# Substitutions in a nanobody against a head-tail connector protein

The target was a head-tail connector protein from Lactobacillaceae.

Target sequence: MTVTASQLMASLNIDESESESTTVNTLISQASDLVKSSVDYNLTDDEYAKYPLFDAAVSSLATALYYDRSLSSGMPHAVTIMITHLQARLGGSNGTTVQTE

Starting nanobody binder, numbered sequentially along its chain: QVQLVESGGGVVQPGRSLRLSCAASGFSFLFIPMGWYRQAPGKQRELVASINSITGRTNYADSVKGRFTISRDNSKNTMYLQMNSLKPEDTAVYYCATRAFDGRSGLVGDHWGQGTQVTVSS

Predicted structure:
Amino acid sequence: MTVTASQLMASLNIDESESESTTVNTLISQASDLVKSSVDYNLTDDEYAKYPLFDAAVSSLATALYYDRSLSSGMPHAVTIMITHLQARLGGSNGTTVQTE
Amino acid sequence: QVQLVESGGGVVQPGRSLRLSCAASGFSFLFIPMGWYRQAPGKQRELVASINSITGRTNYADSVKGRFTISRDNSKNTMYLQMNSLKPEDTAVYYCATRAFDGRSGLVGDHWGQGTQVTVSS
């Protein structure tokens, strides 16, 4: 994952603070988990790092979560499009499954 | 708390059809992925079919392709499995499962229903 809280906060004009950086880092992690769960949760970070579209999807989703934590307006359309393309390039059939144990 | 409730199981003759339903509920949850799994006696639980609730992309086990169809009703958070041309080897407990996300806490975890029995025999 190459998306950083500092870069995202700078692009959004959010003043740096320990509490805002912690919050934004959490949202980036949550966005990453959500995108991976829609593409292939079992792929490694190294595998996702080959695709700048993954970083774009994570950044866009983290931004949406920052302004609307419940996604009350639904998943942003641009994120859905990016996930669809990532599925076409990376999506193994088993990557959208719940792990058994 | 995320809750999954299966219904629609039963005993049927080979060649007949059944339709399973899985209703998912939970405050402010996204359910990604959603899927049907089955476990026959003495065997490991296996994936039958899955659907991505965001993109609608589906995946099927080779043993059920062409016979089973997974679908989702976006307005009800309900997932269905249409099972046609049932065979005795489809006999199993069928579970729905999902990975749930909450916009406040993120990944909530993997959740499983209680299961519904499907028995195909003459």

Every structure and every effect on binding described here was computed rather than measured.

Trial 1. P33I replaced a proline in the binder's CDR1 that lay against target T96 and T97. Predicted binding improved, and the variant became the running best. The isoleucine kept both contacts and reached target G95 and V98, probably because its branched side chain covered more of this stretch. Binder S50 gained a hydrogen bond to the target's T96 backbone, although contacts with target D33, Y41 and S93 were lost.

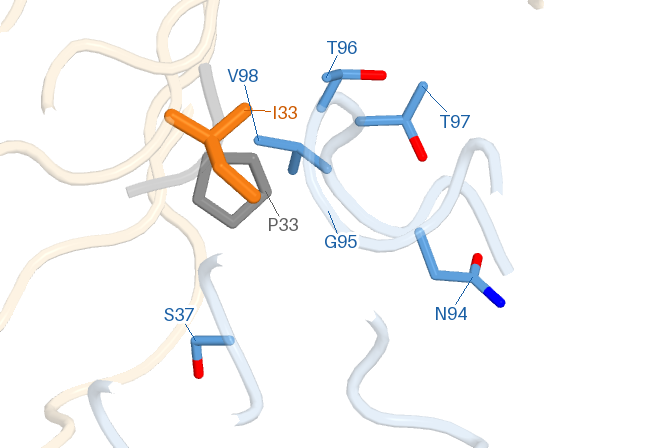
P33I beside target G95 to V98, with the old side chain gray, the new one orange and target residues blue. Only one of the repeated predictions is pictured each time, with dashes for its possible hydrogen bonds; the discussion ignores those that don't recur across predictions.

Trial 2. G106T added a side chain at a CDR3 position that had only grazed target Q30. The variant ranked lower and was set aside. The threonine formed a hydrogen bond with Q30, but binder I33 lost contact with target G95 and V98, suggesting that the local gain cost packing elsewhere.

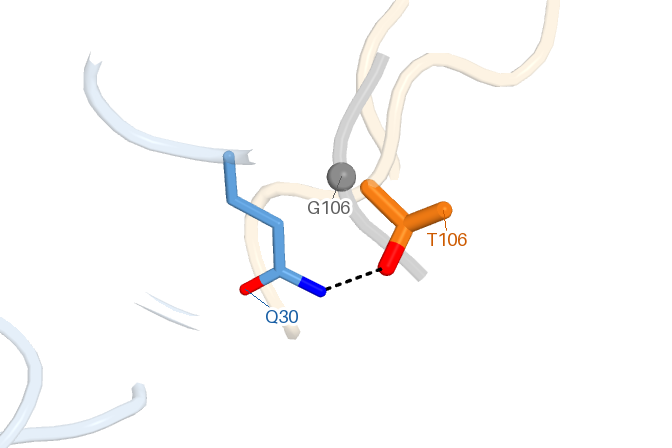
G106T beside target Q30.

Trial 3. N52D and R57P in CDR2 were combined with D110K in CDR3. The asparagine had hydrogen-bonded to the target backbone at S38 and G95, the arginine had rested on target Q87 and T96, and the aspartate had touched target V98 and bonded to the Q99 backbone. Predicted affinity decreased sharply, and no reliable pose emerged. Aspartate cannot donate hydrogen bonds as asparagine does, proline restricts the backbone, and D110K reversed a charge, so any of the three could have been responsible.

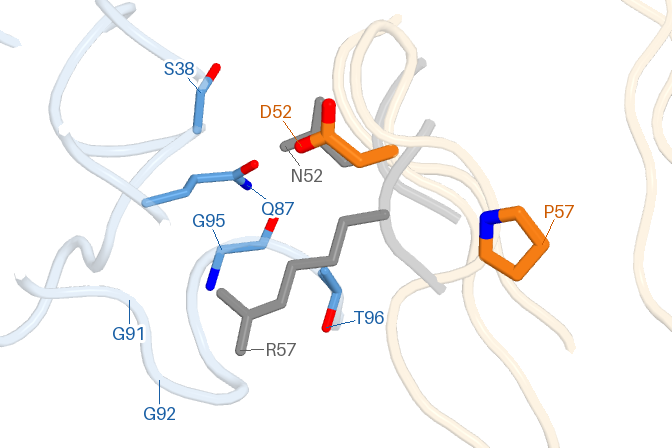
N52D and R57P, superimposed on the earlier pose, near target S38, Q87, G95 and T96.

Trial 4. I32S shortened a CDR1 side chain lying against target S37 and S38, while G103S replaced a CDR3 glycine whose backbone hydrogen-bonded to target R69. The pair ranked far lower, and the binder could not be placed with confidence. Lost packing and a less flexible loop were both plausible causes.

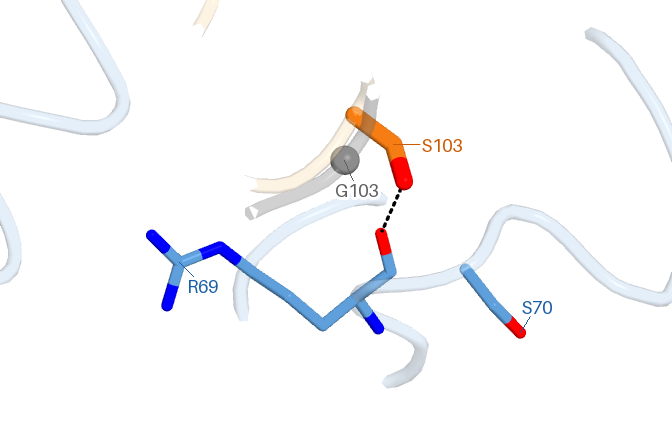
G103S near target R69 and S70.

Trial 5. R57S trimmed the CDR2 arginine that rested on target Q87 and T96. The substitution was expected to hurt binding. Serine made a hydrogen bond to Q87 but did not reach T96, and binder S50 lost contact with target T97. A short polar group apparently could not replace the packing of a long side chain.

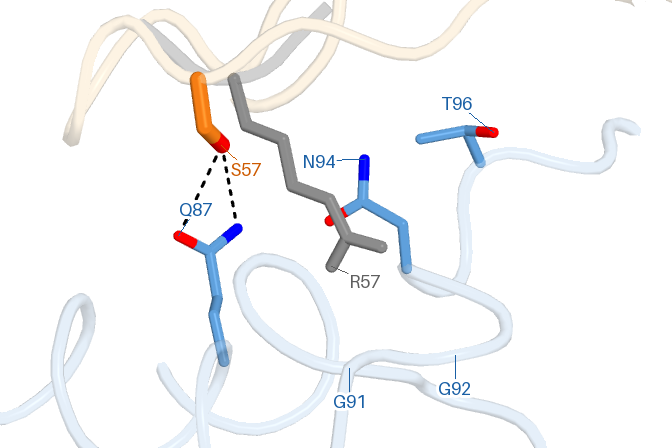
R57S near target Q87 and T96.

Trial 6. L30S and I33P both altered CDR1, where the leucine had brushed target L34 and M75 and the isoleucine had covered target G95 to V98. Predicted binding was greatly reduced, leaving no dependable pose. Restoring proline presumably gave up the benefit of trial 1, but the contribution of L30S could not be separated.

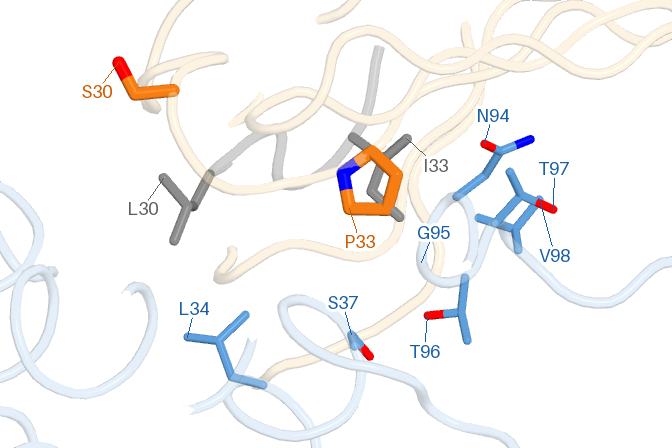
I33P and L30S with target L34, S37 and N94 to V98.

Trial 7. S105G removed the side chain of a CDR3 serine in marginal contact with target Q30. The variant ranked far lower, and its position on the target was uncertain. So slight a contact did not explain the result, although glycine may have made the loop too flexible to hold its shape.

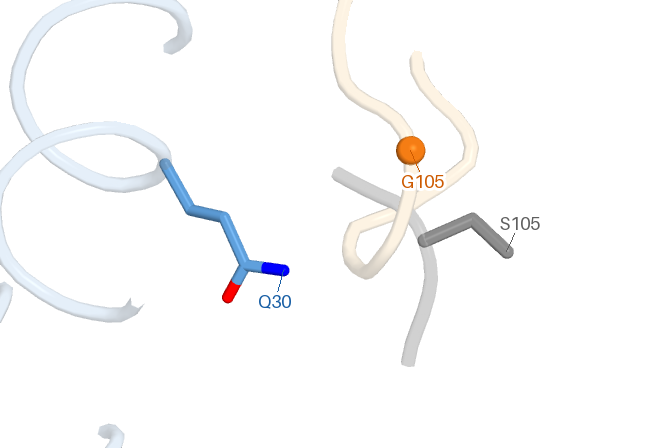
S105G beside target Q30.

Trial 8. F101P, R104H and S105D were made together in CDR3. The phenylalanine had sat against target Q30, L34 and L65, the arginine's backbone had hydrogen-bonded to target R69, and the serine had grazed Q30. Predicted affinity fell steeply, and the trial 1 design remained the running best. No trustworthy pose was available, but exchanging an aromatic ring for proline may have both removed hydrophobic packing and distorted the loop.

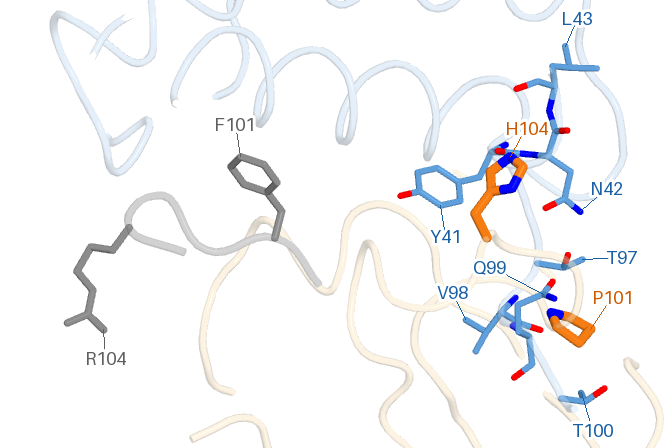
F101P and R104H, superimposed on the earlier pose, with target Y41 to L43 and T97 to T100.

Trial 9. N52E and I54M changed two CDR2 residues, the first hydrogen-bonded to the target backbone at S38 and G95, the second nestled against target M75, T80 and I83. The variant ranked far lower and had no convincing pose. Glutamate may have been a poor partner for those backbone groups, or methionine a poor fit for the neighboring patch.

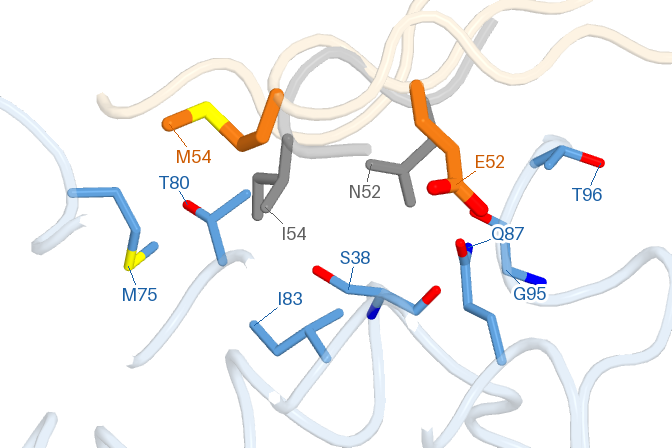
I54M and N52E, superimposed on the earlier pose, near target S38, M75, T80, I83 and G95.

Trial 10. R57F in CDR2 accompanied F101W and G109S in CDR3. The arginine had touched target Q87 and T96, the phenylalanine had touched target Q30, L34 and L65, and the glycine had no lasting contact. Predicted affinity increased, and all three entered the running best. The tryptophan kept target L34 and L65 and extended to S70 and L71, while binder F57 retained only target Q87 and binder S109 made no regular contact. The backbone of binder S105 also gained a hydrogen bond to target Q30. The larger ring at 101 plausibly suited this leucine-rich patch, though its effect was not isolated.

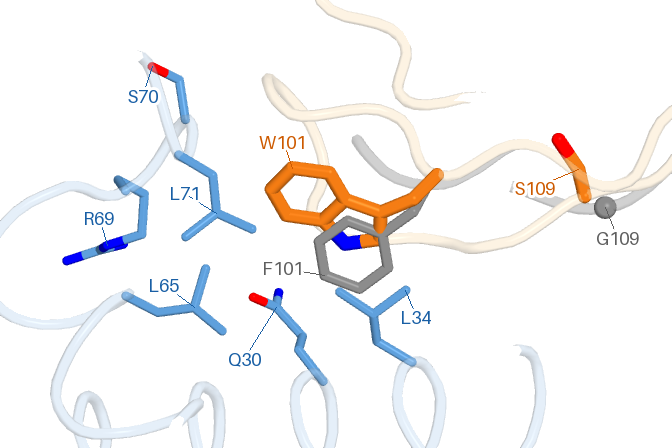
F101W and G109S with target L34, L65, S70 and L71.

Trial 11. F57R restored arginine in CDR2, where phenylalanine had lain against target Q87, and L107R replaced a CDR3 leucine with no persistent target contact. The variant ranked higher and became the running best. Binder R57 kept target Q87, regained T96 and hydrogen-bonded to the G91 backbone, whereas binder R107 found no steady partner. The reach and hydrogen-bond donors of R57 offered a likely explanation, but removing a possibly exposed leucine could also have helped.

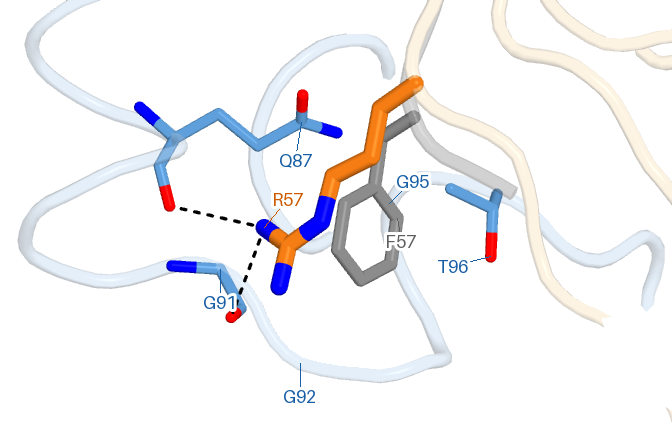
F57R near target Q87, G91 and T96.

Trial 12. L30F enlarged a CDR1 residue that only skimmed target M75. Predicted binding was reduced. The ring settled against M75, but binder R57 lost its hydrogen bond to target G91, and binder W101 lost contact with target S70. Accommodating the extra bulk probably disturbed more valuable interactions.

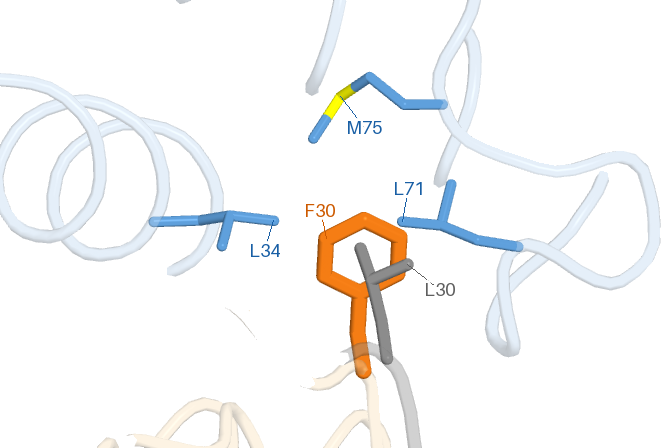
L30F near target L34, L71 and M75.

Trial 13. G106N placed an amide at the CDR3 position that lightly touched target Q30. The substitution was expected to hurt binding. The asparagine lay against Q30 and hydrogen-bonded to it, but the backbone of binder S105 lost its own bond to that residue. As with threonine, a side chain here seemed to gain one interaction at the expense of others.

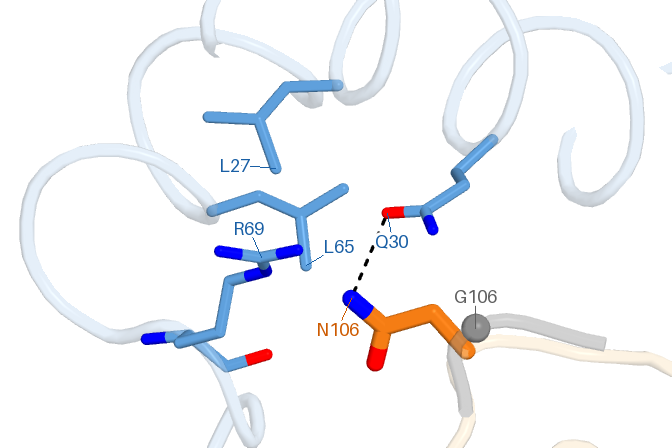
G106N near target L27, Q30 and R69.

Trial 14. N59T in CDR2 was combined with R99H and S105W in CDR3. The asparagine had hydrogen-bonded to target T96, the arginine had leaned on target Y41, and the serine's backbone had bonded to target Q30. The variant ranked lower. The new residues made only glancing contacts, with target N94, S37 and Q30 respectively, and binder S50 and N52 lost hydrogen bonds to the target backbone at T96 and G95. This general loosening probably accounted for the decline.

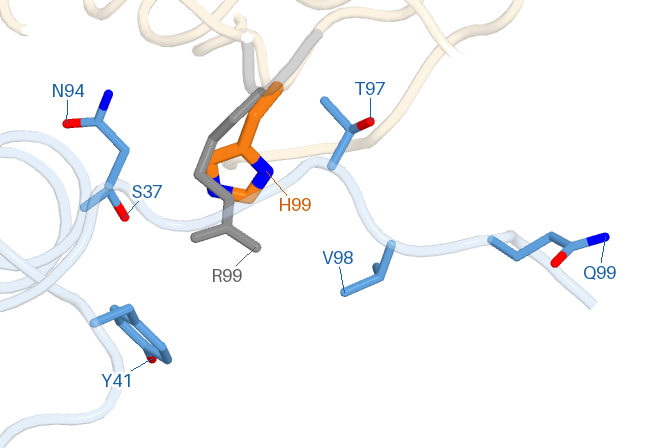
R99H with target S37, Y41 and T97 to Q99.

Trial 15. T98I and G106L altered two CDR3 residues that lightly touched target V98 and Q30, respectively. Predicted affinity decreased. The isoleucine's contact stayed marginal, while the leucine lay against target Q30 and R69, and binder S105 again lost its backbone hydrogen bond. The result fitted a preference for glycine at 106, although T98I may have contributed.

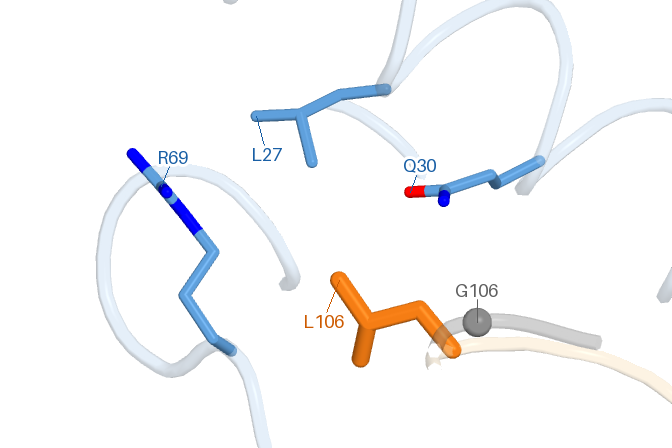
G106L near target L27, Q30 and R69.

Trial 16. N52I in CDR2 was made with W101L and G103E in CDR3. The asparagine had bonded to the target backbone at S38 and G95, the tryptophan had covered target L34, L65, S70 and L71, and the glycine had brushed target R69 and S70. Predicted binding was greatly reduced, and the complex could not be modelled reliably. Losing the amide, shrinking the aromatic side chain and crowding the glycine position were all possible causes.

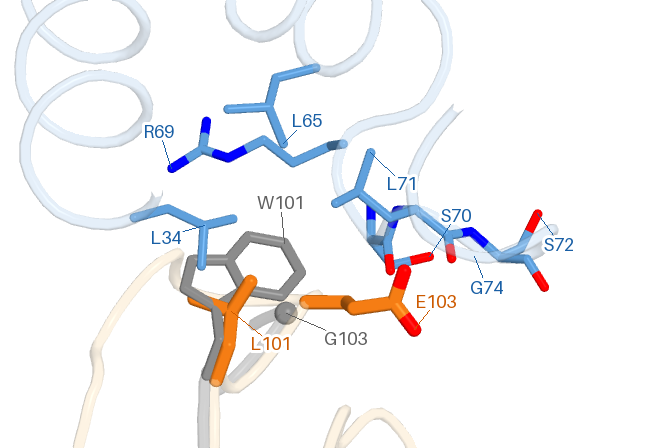
W101L and G103E, superimposed on the earlier pose, near target L34, L65 and R69 to L71.

Trial 17. I32Y, N59D and G106S changed one residue in each CDR. The isoleucine had rested on target L34, S37 and S38, the asparagine had hydrogen-bonded to target T96, and the glycine had grazed target Q30. The variant ranked far lower, and the binder shifted. The tyrosine found no lasting contact, the aspartate moved to target S93 and N94 and bonded to the latter's backbone, and the serine only skimmed target S29, Q30 and D33. Binder I33, L47 and S50 lost interactions with target T96 and T97. Tyrosine may have been too large for its site, although the shift could not be assigned to one substitution.

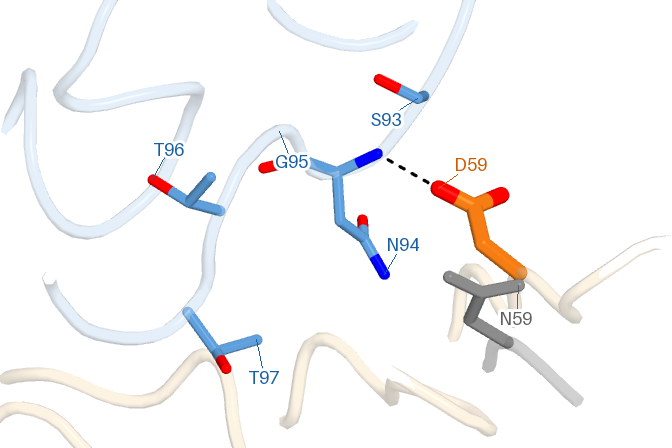
N59D beside target S93 to T97.

The best design overall came from trial 11 and ranked far higher than the starting nanobody. It carried P33I, F101W, L107R and G109S, with arginine restored at position 57.

Final sequence: QVQLVESGGGVVQPGRSLRLSCAASGFSFLFIIMGWYRQAPGKQRELVASINSITGRTNYADSVKGRFTISRDNSKNTMYLQMNSLKPEDTAVYYCATRAWDGRSGRVSDHWGQGTQVTVSS

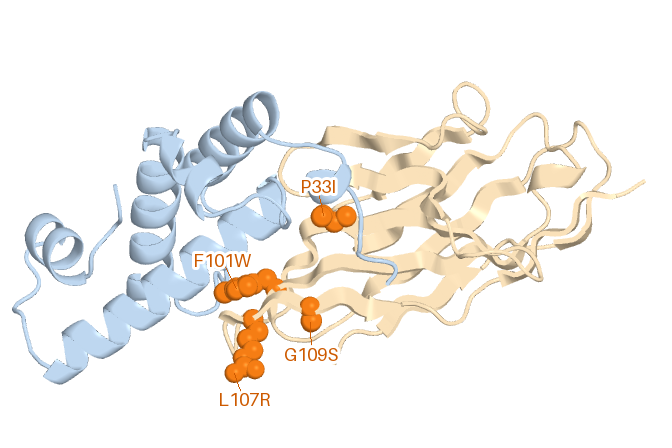
The final complex, with the target pale blue, the binder pale orange and side chains that differ from the start as orange spheres.

The predictions favored a binder that held the target's G95 to T100 stretch through both packing and backbone hydrogen bonds. On the binder, this meant isoleucine rather than proline at 33, polar S50, N52, N59 and D110, and support from framework Y37, L47 and W112, which were never varied. The preferred design also placed a large aromatic residue at 101 against target L34, L65 and L71, and branched hydrophobic residues at 32 and 54 against the target helices bearing S38 and I83. A long hydrogen-bond donor at 57 spanned target Q87, G91 and T96.

The predictions disfavored glycine at binder position 105, serine at 57, phenylalanine at 30 and every side chain tried at 106. All variants that replaced binder I32, N52 or G103, or removed the aromatic ring at 101, ranked far lower, though each carried other substitutions too. New contacts at positions 30 and 106 did not appear to repay the interactions lost elsewhere.